Interviewer: The starting design is an antibody Fv against the HTH TFE/IIEalpha-type domain of transcription factor E from Pyrobaculum arsenaticum.

Target: MKDAYLYVVEKSVAWEFDSPEYGRLARKIVELLYERKEDLTDDRIAILLNISTAETRRILQYLMKLNLIGVRKKTTEDYRIEYAWYVDDEIIR

Starting design: VH: QVQLVQSGAEVKKPGASVKVSCKAFGYTFTRFYTHWVRQAPGQGLEWVGWINPLVGTTNYAQKFQGRVTMTRDTSISTAYMELSRLRSDDTAVYYCARNDFAIFALDIWGQGTMVTVSS VL: DIQMTQSPSSVSASVGDRVTIACRASESIDGDLNWYQQRPGKAPQLLIYAASNLQSGVPSRFSGSGSGTDFTLTINSLQPEDFATYYCQQAYHPKVTFGGGTKLEIK

This is the structural model for those sequences.
């Protein structure tokens, strides 16, 4: 995991939300996604990190606007739309 | 070439407002914070605030909270700072500067706009 | 807010001297400290970012060091064009703060 990428993620979120704590959460989110090798929903990320889904969604959506995180649209078995988030080597580059 | 070009000098009376513009050239305006930093004659640099042009979020120094408004127009790559209820100690050169997201430093500065507040 | 204290407020030195300027933060800012040079009548210019990294085009006689609360800017072999005021600035907290400045006079 590139240190430069993690720095930009943490600082960008800390500044946007006026909260170093949010910056640290953003760093944990991208670390989790990179290490897990699977796309995760915001609910699942929130559970795994023991944080609120609302905080998780705010961070994910902002990182997406910055092109610092990826998202895939999935249709579930019951035809609902679900968004799953990821970090791979292309994004970190 | 990357540059920031600011509006011209202003002379105002106490109690008035001033709005300074800062137009960006040569870079993607929404991908950099724009800061405002002022300098009174013979004094040091004083941070006023920043705007994130992508989403419009602002952050102001406590001293200016309630008197400053920072806005932007992304269609013309221009940031604005408006300071209200002017007083003589607001006399300063007002700089805009961009904040590179990769290094988090003010790497490009505008030429400055002199704002003079006198009766 | 994070207070940034620079010392000395001014220094007088000769061409060829080594000059060191100090900057102290009121709380840890990790390595998120930037240095700027401002020549008389000009806008500030970035010299060093993230405590120790030289901005493109800055002469190698400039160097920065430190982390946490204590930081230094060093100018080796002072040149006449280095007559200026130097400011430190923390970028750790979203509410940015500058040091009070250090005026460097060349004898």
């Amino acid at each position: 995991m590139k240190d430069a990428y993690l720095y930009v993620v943490e600082k960008s979120v800390a500044w946007e939300f006026d909260s170093p704590e949010y910056g640290r959460l953003a760093r944990k989110i991208v670390e989790l996604l990179y290490e897990r090798k699977e796309d995760l929903t915001d609910d699942r990320i929130a559970i795994l990190l023991n944080i609120s889904t609302a905080e998780t969604r705010r961070i994910l959506q902002y990182l997406m606007k910055l092109n610092l995180i990826g998202v895939r649209k999935k249709t579930t078995e019951d035809y609902r739309i679900e968004y799953a988030w990821y970090v791979d080597d292309e994004i970190i580059r | 070439q990357v540059q920031l070009v600011q509006s011209g000098a202003e002379v105002k009376k106490p109690g008035a407002s001033v709005k300074v513009s800062c137009k960006a050239f040569g870079y993607t305006f929404t991908r950099f914070y724009t800061h405002w930093v002022r300098q009174a004659p013979g004094q040091g640099l004083e941070w006023v605030g920043w705007i994130n042009p992508l989403v419009g979020t602002t952050n102001y120094a406590q001293k200016f909270q309630g008197r400053v408004t920072m806005t932007r127009d992304t269609s013309i790559s221009t940031a604005y700072m408006e300071l209200s209820r002017l007083r003589s100690d607001d006399t300063a050169v007002y700089y805009c500067a961009r904040n590179d997201f990769a290094i988090f430093a003010l790497d490009i500065w505008g030429q400055g706009t002199m704002v003079t507040v006198s009766s | 807010d994070i207070q940034m204290t620079q010392s000395p407020s001014s220094v007088s030195a000769s061409v060829g001297d080594r000059v060191t300027i100090a900057c102290r933060a009121s709380e840890s800012i990790d390595g998120d400290l930037n240095w700027y040079q401002q020549r008389p009548g000009k806008a500030p210019q970035l010299l060093i970012y993230a405590a120790s990294n030289l901005q493109s085009g800055v002469p190698s006689r400039f160097s920065g060091s430190g982390s946490g609360t204590d930081f230094t800017l060093t100018i080796n072999s002072l040149q006449p064009e280095d007559f200026a005021t130097y400011y430190c600035q923390q970028a750790y907290h979203p509410k940015v703060t500058f040091g009070g400045g250090t005026k460097l006079e060349i004898k």

How does it sit?

Designer: All structures and binding effects here are computed, not measured. H: and L: mark the binder's heavy and light chains, each numbered sequentially, and target residues have no prefix.

The site is mostly helical. H:Tyr33, H:His35, H:Trp50, H:Phe104 and L:Pro94 gather around Trp15. H:Asn52 and H:Thr57 hydrogen-bond to Glu16, L:Asp32 pairs with Lys11, and H:Arg31, H:Leu54 and H:Phe101 cover the patch at Lys65 and Leu66.

Interviewer: What does H:Asn99 to Leu do in CDR-H3?

Designer: Computed binding goes down, so the starting design remains the reference, our best so far. Leucine rests against Trp15, which asparagine only grazes, and H:Tyr33 gains hydrogen bonds to Glu16. However, H:Arg31 loses its bond to the Lys65 backbone and sits near the like-charged Arg93, which may outweigh those gains.

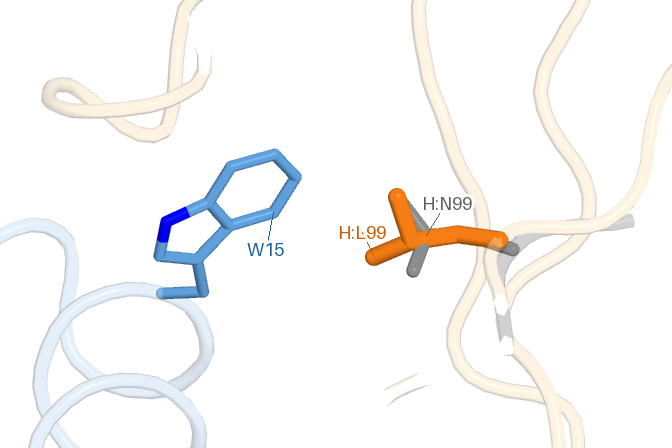
H:Asn99 to Leu beside Trp15, with the old side chain gray, the new one orange and the target blue. In every panel, a dashed line is a polar contact in that particular model; the text goes by what most predictions agree on, which may be fewer bonds.

Interviewer: And H:Phe104 to Asp, in the same loop?

Designer: Computed binding drops sharply. Phenylalanine lies against Lys11 and Trp15, whereas the mutant cannot be placed reliably. Putting a charge where a hydrophobic group sits is probably costly, even near a lysine.

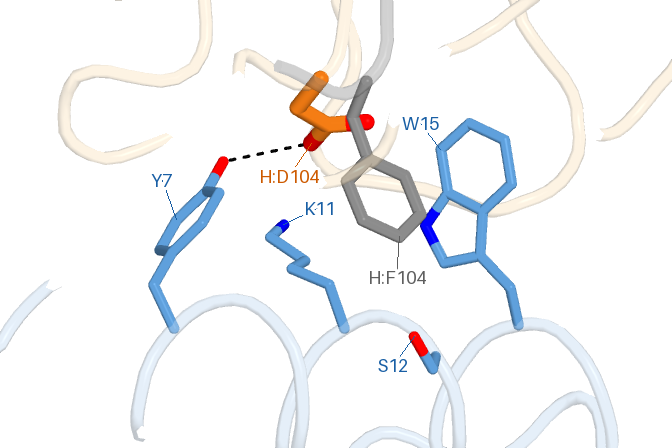
H:Phe104 to Asp, with target Tyr7, Lys11, Ser12 and Trp15.

Interviewer: What about H:Arg31 to Asp in CDR-H1?

Designer: That lowers computed binding. Arginine bonds to the Lys65 backbone and leans on Leu66. Aspartate, perhaps too short, keeps no lasting contact, and gains at H:Tyr33 and H:Phe104 do not compensate.

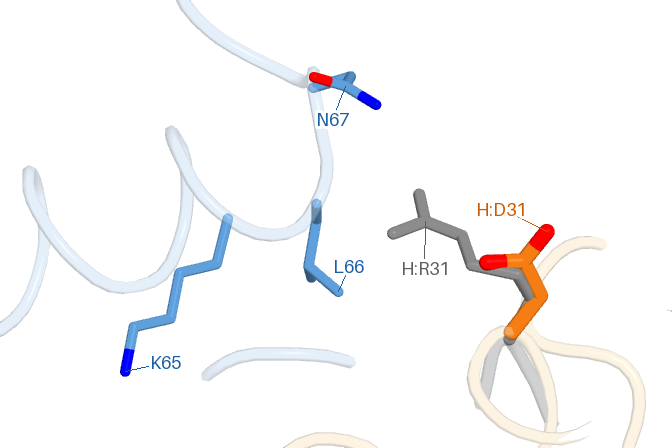
H:Arg31 to Asp, with target Lys65, Leu66 and Asn67.

Interviewer: How does H:Trp50 to Met fare in CDR-H2?

Designer: Computed binding goes far down. Methionine still touches Trp15, but a flexible chain may support it less well than a broad ring. Although H:Tyr33 gains hydrogen bonds, those from H:Arg31 to Lys65 and L:Asp32 to Tyr7 disappear.

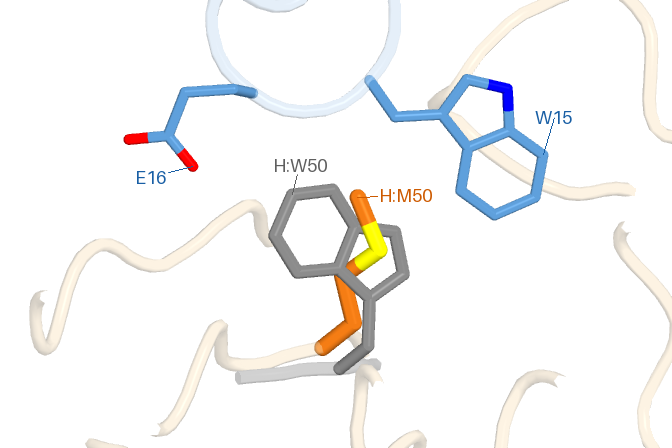
H:Trp50 to Met, with target Trp15 and Glu16.

Interviewer: What happens with H:Phe104 to Leu?

Designer: Computed binding goes up, and this mutant becomes the reference. Leucine keeps the contacts with Lys11 and Trp15 and adds Tyr7. H:Phe101 now meets Lys11 and Ser12, and H:Tyr33 bonds to the Glu16 backbone, though the L:Ala91 backbone lets go of Lys11. A smaller hydrophobic side chain may let the loop settle more snugly.

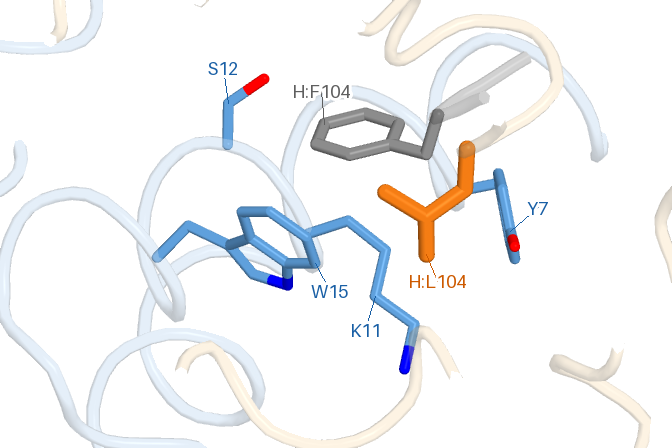
H:Phe104 to Leu, with target Tyr7, Lys11, Ser12 and Trp15.

Interviewer: And H:Leu104 to Ala?

Designer: Computed binding falls, so leucine stays. Alanine touches Tyr7 but loses Lys11 and Trp15, and new contacts elsewhere do not make up for that. The position seems to need enough hydrophobic bulk to span them.

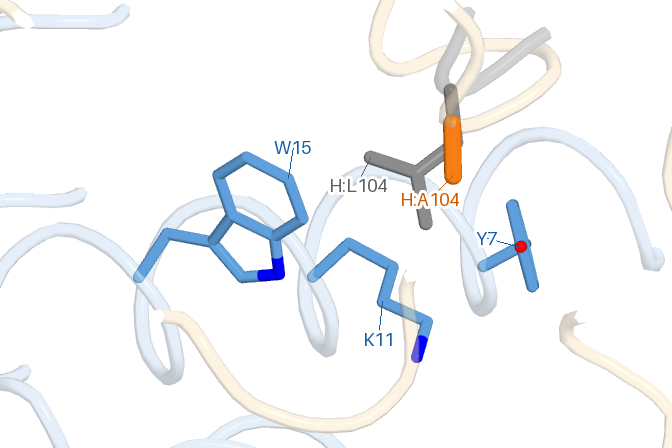
H:Leu104 to Ala, with target Tyr7, Lys11 and Trp15.

Interviewer: What comes of H:Asn52 to His in CDR-H2?

Designer: A large fall in computed binding. Asparagine hydrogen-bonds to Glu16 and Tyr62, while histidine merely brushes Tyr62 and Leu66. Nearby, H:Leu54 comes off Lys65 and H:Val55 off Tyr62, suggesting that the ring cannot fit where the compact amide does.

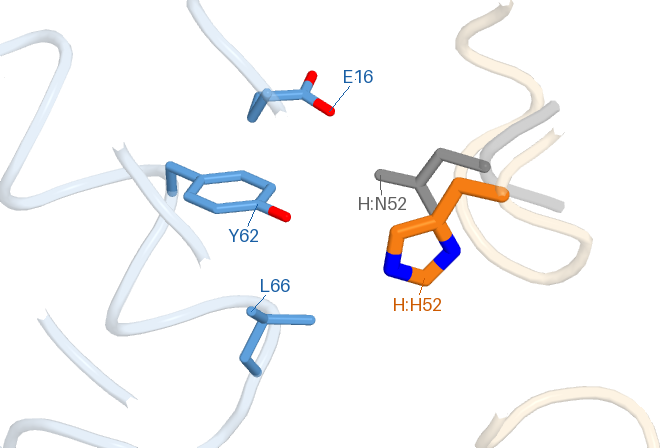
H:Asn52 to His, with target Glu16, Tyr62 and Leu66.

Interviewer: How about H:Phe101 to Gln in CDR-H3?

Designer: Computed binding goes down steeply. The reference's ring covers Lys11, Ser12 and Trp15, and glutamine trades that for a hydrogen bond to Ser12. H:Leu54 and H:Val55 again lose contacts. The lost packing apparently matters more than the gains, which include a salt bridge from L:Lys95 to Asp18.

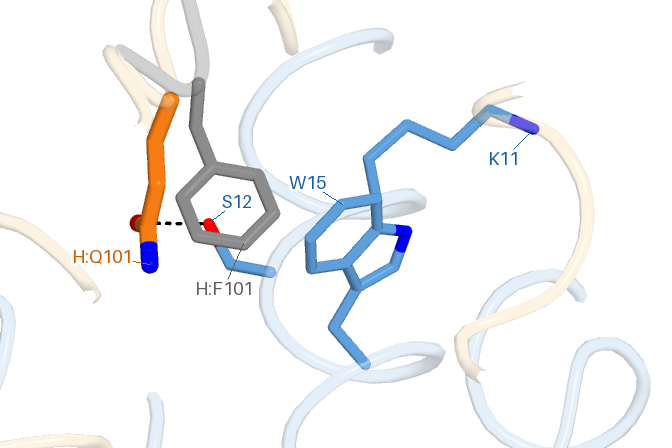
H:Phe101 to Gln, with target Lys11, Ser12 and Trp15.

Interviewer: And next door, H:Ala102 to Ser?

Designer: Computed binding is essentially unchanged, and the reference keeps alanine. Either residue only skims Tyr7 and Val8, so the hydroxyl seems to have little to do.

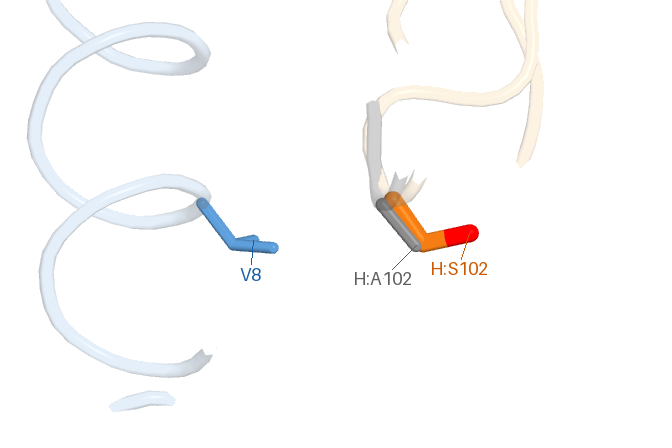
H:Ala102 to Ser, with target Val8.

Interviewer: What does H:Thr57 to Tyr do in CDR-H2?

Designer: It sends computed binding far down. Threonine sits against Glu16 and hydrogen-bonds to it. Tyrosine may be too large there, but the mutant has no dependable modelled placement to confirm that.

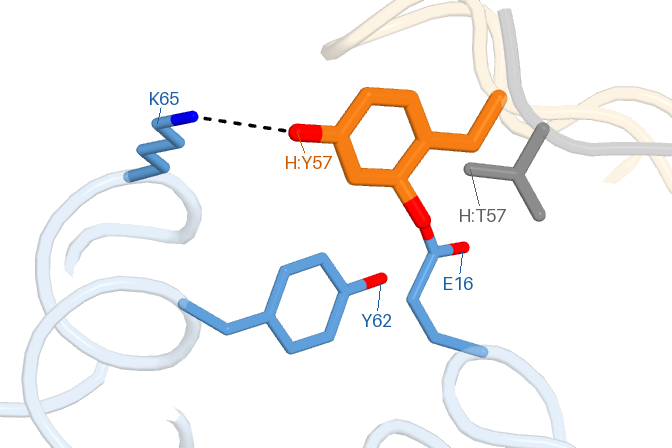
H:Thr57 to Tyr, with target Glu16, Tyr62 and Lys65.

Interviewer: What about H:Asn99 to Leu on the current reference?

Designer: Computed binding rises, making this the new reference. Leucine again turns a glancing contact with Trp15 into hydrophobic packing, now with nothing lost elsewhere. The only sequence difference from the earlier mutant is H:Leu104, so the smaller neighbour may leave room that phenylalanine denies. A substitution's value can depend on its surroundings.

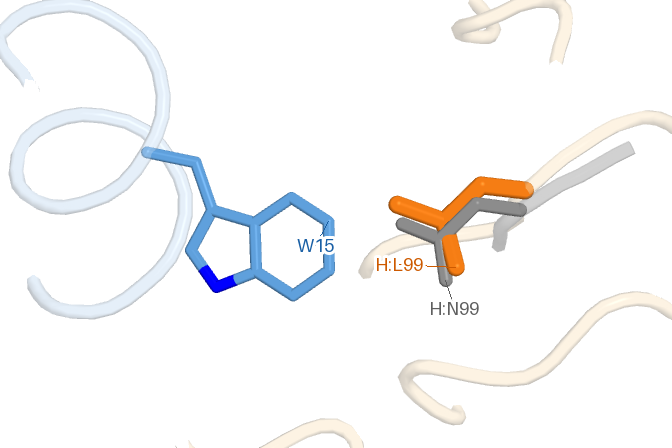
H:Asn99 to Leu, with target Trp15.

Interviewer: And H:Val55 to Leu in CDR-H2?

Designer: Computed binding goes down. Leucine keeps valine's contact with Tyr62 and adds Lys65, while H:Tyr33 and L:Pro94 also gain contacts. These changes do not explain the decline.

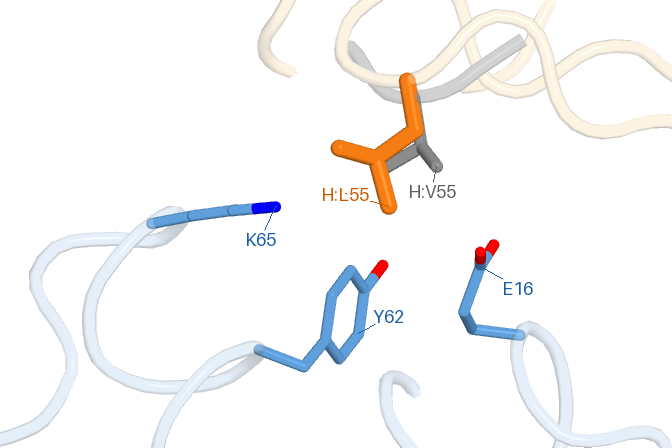
H:Val55 to Leu, with target Glu16, Tyr62 and Lys65.

Interviewer: How does L:Asp32 to Glu fare in CDR-L1?

Designer: Computed binding edges up, and glutamate joins the reference. Both acids hydrogen-bond to Tyr7 and form a salt bridge with Lys11. The extra length might ease the geometry, though the contacts show no difference.

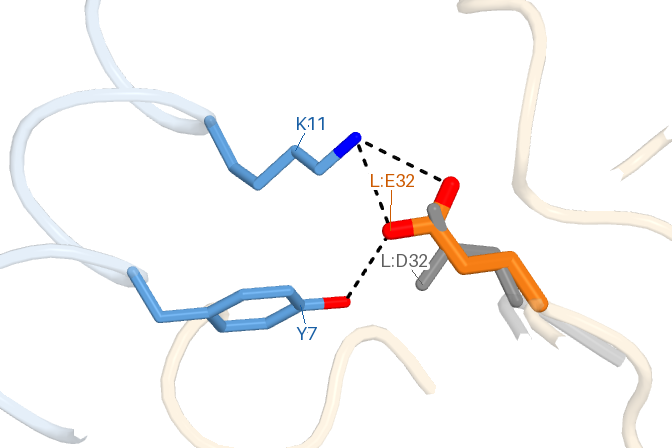
L:Asp32 to Glu, with target Tyr7 and Lys11.

Interviewer: And L:Glu32 to Tyr?

Designer: Computed binding plunges. Tyrosine lies against Tyr7 and Lys11 and hydrogen-bonds to the lysine, but gives up the salt bridge and the bond to Tyr7. That points to a need for negative charge here.

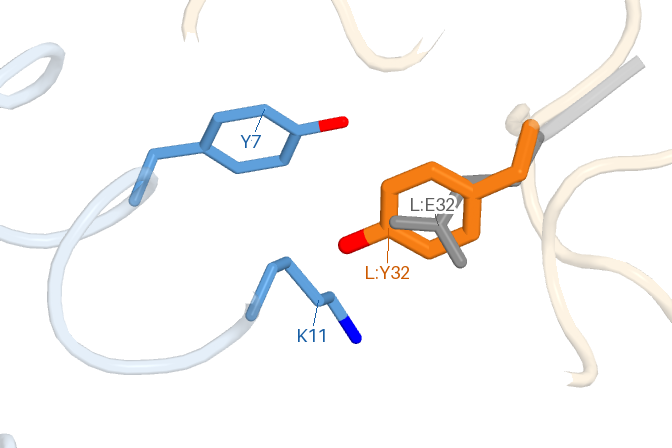
L:Glu32 to Tyr, with target Tyr7 and Lys11.

Interviewer: What happens with H:Asn52 to Lys?

Designer: Computed binding goes down a long way, and no trustworthy arrangement of the complex emerges. Lysine could in principle pair with Glu16, but it is probably too long for the space where asparagine links Glu16 and Tyr62.

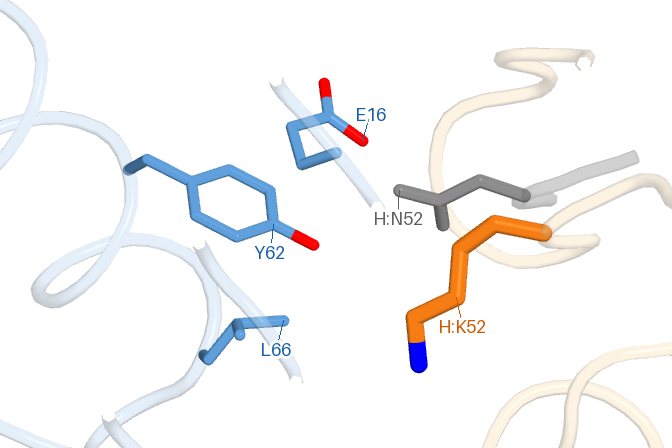
H:Asn52 to Lys, with target Glu16, Tyr62 and Leu66.

Interviewer: How about H:Trp50 to Tyr?

Designer: This substitution lowers computed binding greatly. Tyrosine still meets Trp15 and even bonds to its backbone, but despite other new contacts, H:Leu54 leaves Lys65 and Leu66. Taken with methionine, this suggests that tryptophan's full shape helps seat the binder.

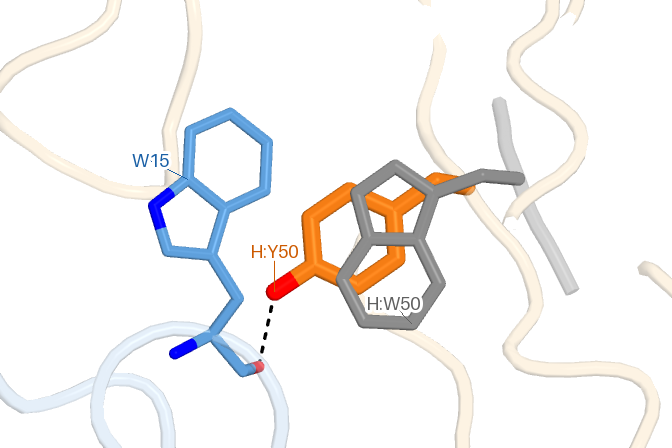
H:Trp50 to Tyr, with target Trp15.

Interviewer: And H:Tyr33 to Trp in CDR-H1?

Designer: Computed binding probably goes down, so tyrosine stays. Tryptophan rests on Trp15 and Glu16 but lacks tyrosine's hydrogen bond to the Glu16 backbone, which could account for a loss.

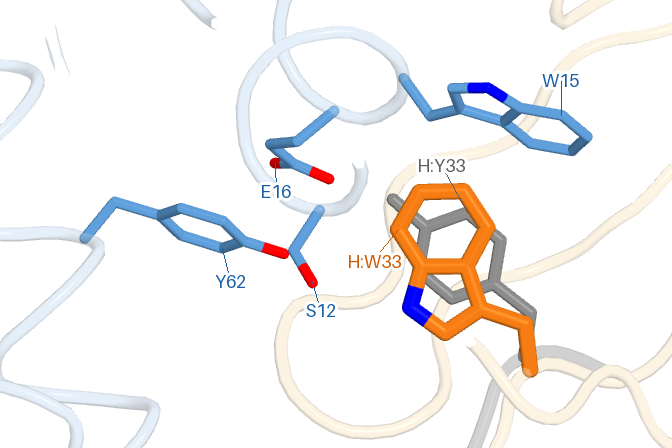
H:Tyr33 to Trp, with target Ser12, Trp15, Glu16 and Tyr62.

Interviewer: Which design comes out best overall?

Designer: The one carrying H:Phe104 to Leu, H:Asn99 to Leu and L:Asp32 to Glu. Its computed binding is far above the start's, and its interface is predicted with confidence.

Final design: VH: QVQLVQSGAEVKKPGASVKVSCKAFGYTFTRFYTHWVRQAPGQGLEWVGWINPLVGTTNYAQKFQGRVTMTRDTSISTAYMELSRLRSDDTAVYYCARLDFAILALDIWGQGTMVTVSS VL: DIQMTQSPSSVSASVGDRVTIACRASESIDGELNWYQQRPGKAPQLLIYAASNLQSGVPSRFSGSGSGTDFTLTINSLQPEDFATYYCQQAYHPKVTFGGGTKLEIK

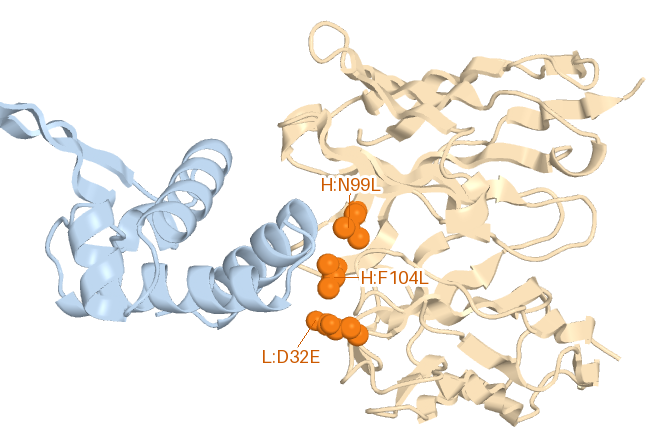
The final complex, with the target pale blue, the binder pale orange and the side chains that differ from the start as orange spheres.

Interviewer: What does this target want from a binder?

Designer: The predictions favor a hydrophobic enclosure for Trp15: tryptophan at H:50, phenylalanine at H:101, probably tyrosine at H:33, and medium-sized leucine at H:104, with leucine at H:99 once that is in place. They favor an acid at L:32 facing Lys11, with glutamate slightly ahead, and compact hydrogen-bonding residues, H:Asn52 and H:Thr57, facing Glu16. Along Tyr62, Lys65 and Leu66, they support keeping H:Val55 and the long reach of H:Arg31.

They argue against larger residues at H:52, H:55 and H:57, smaller ones at H:50, a polar replacement at H:101, a charged or tiny one at H:104, and losing the charge at L:32. In these models, added contacts seldom repay the loss of one that already fits well.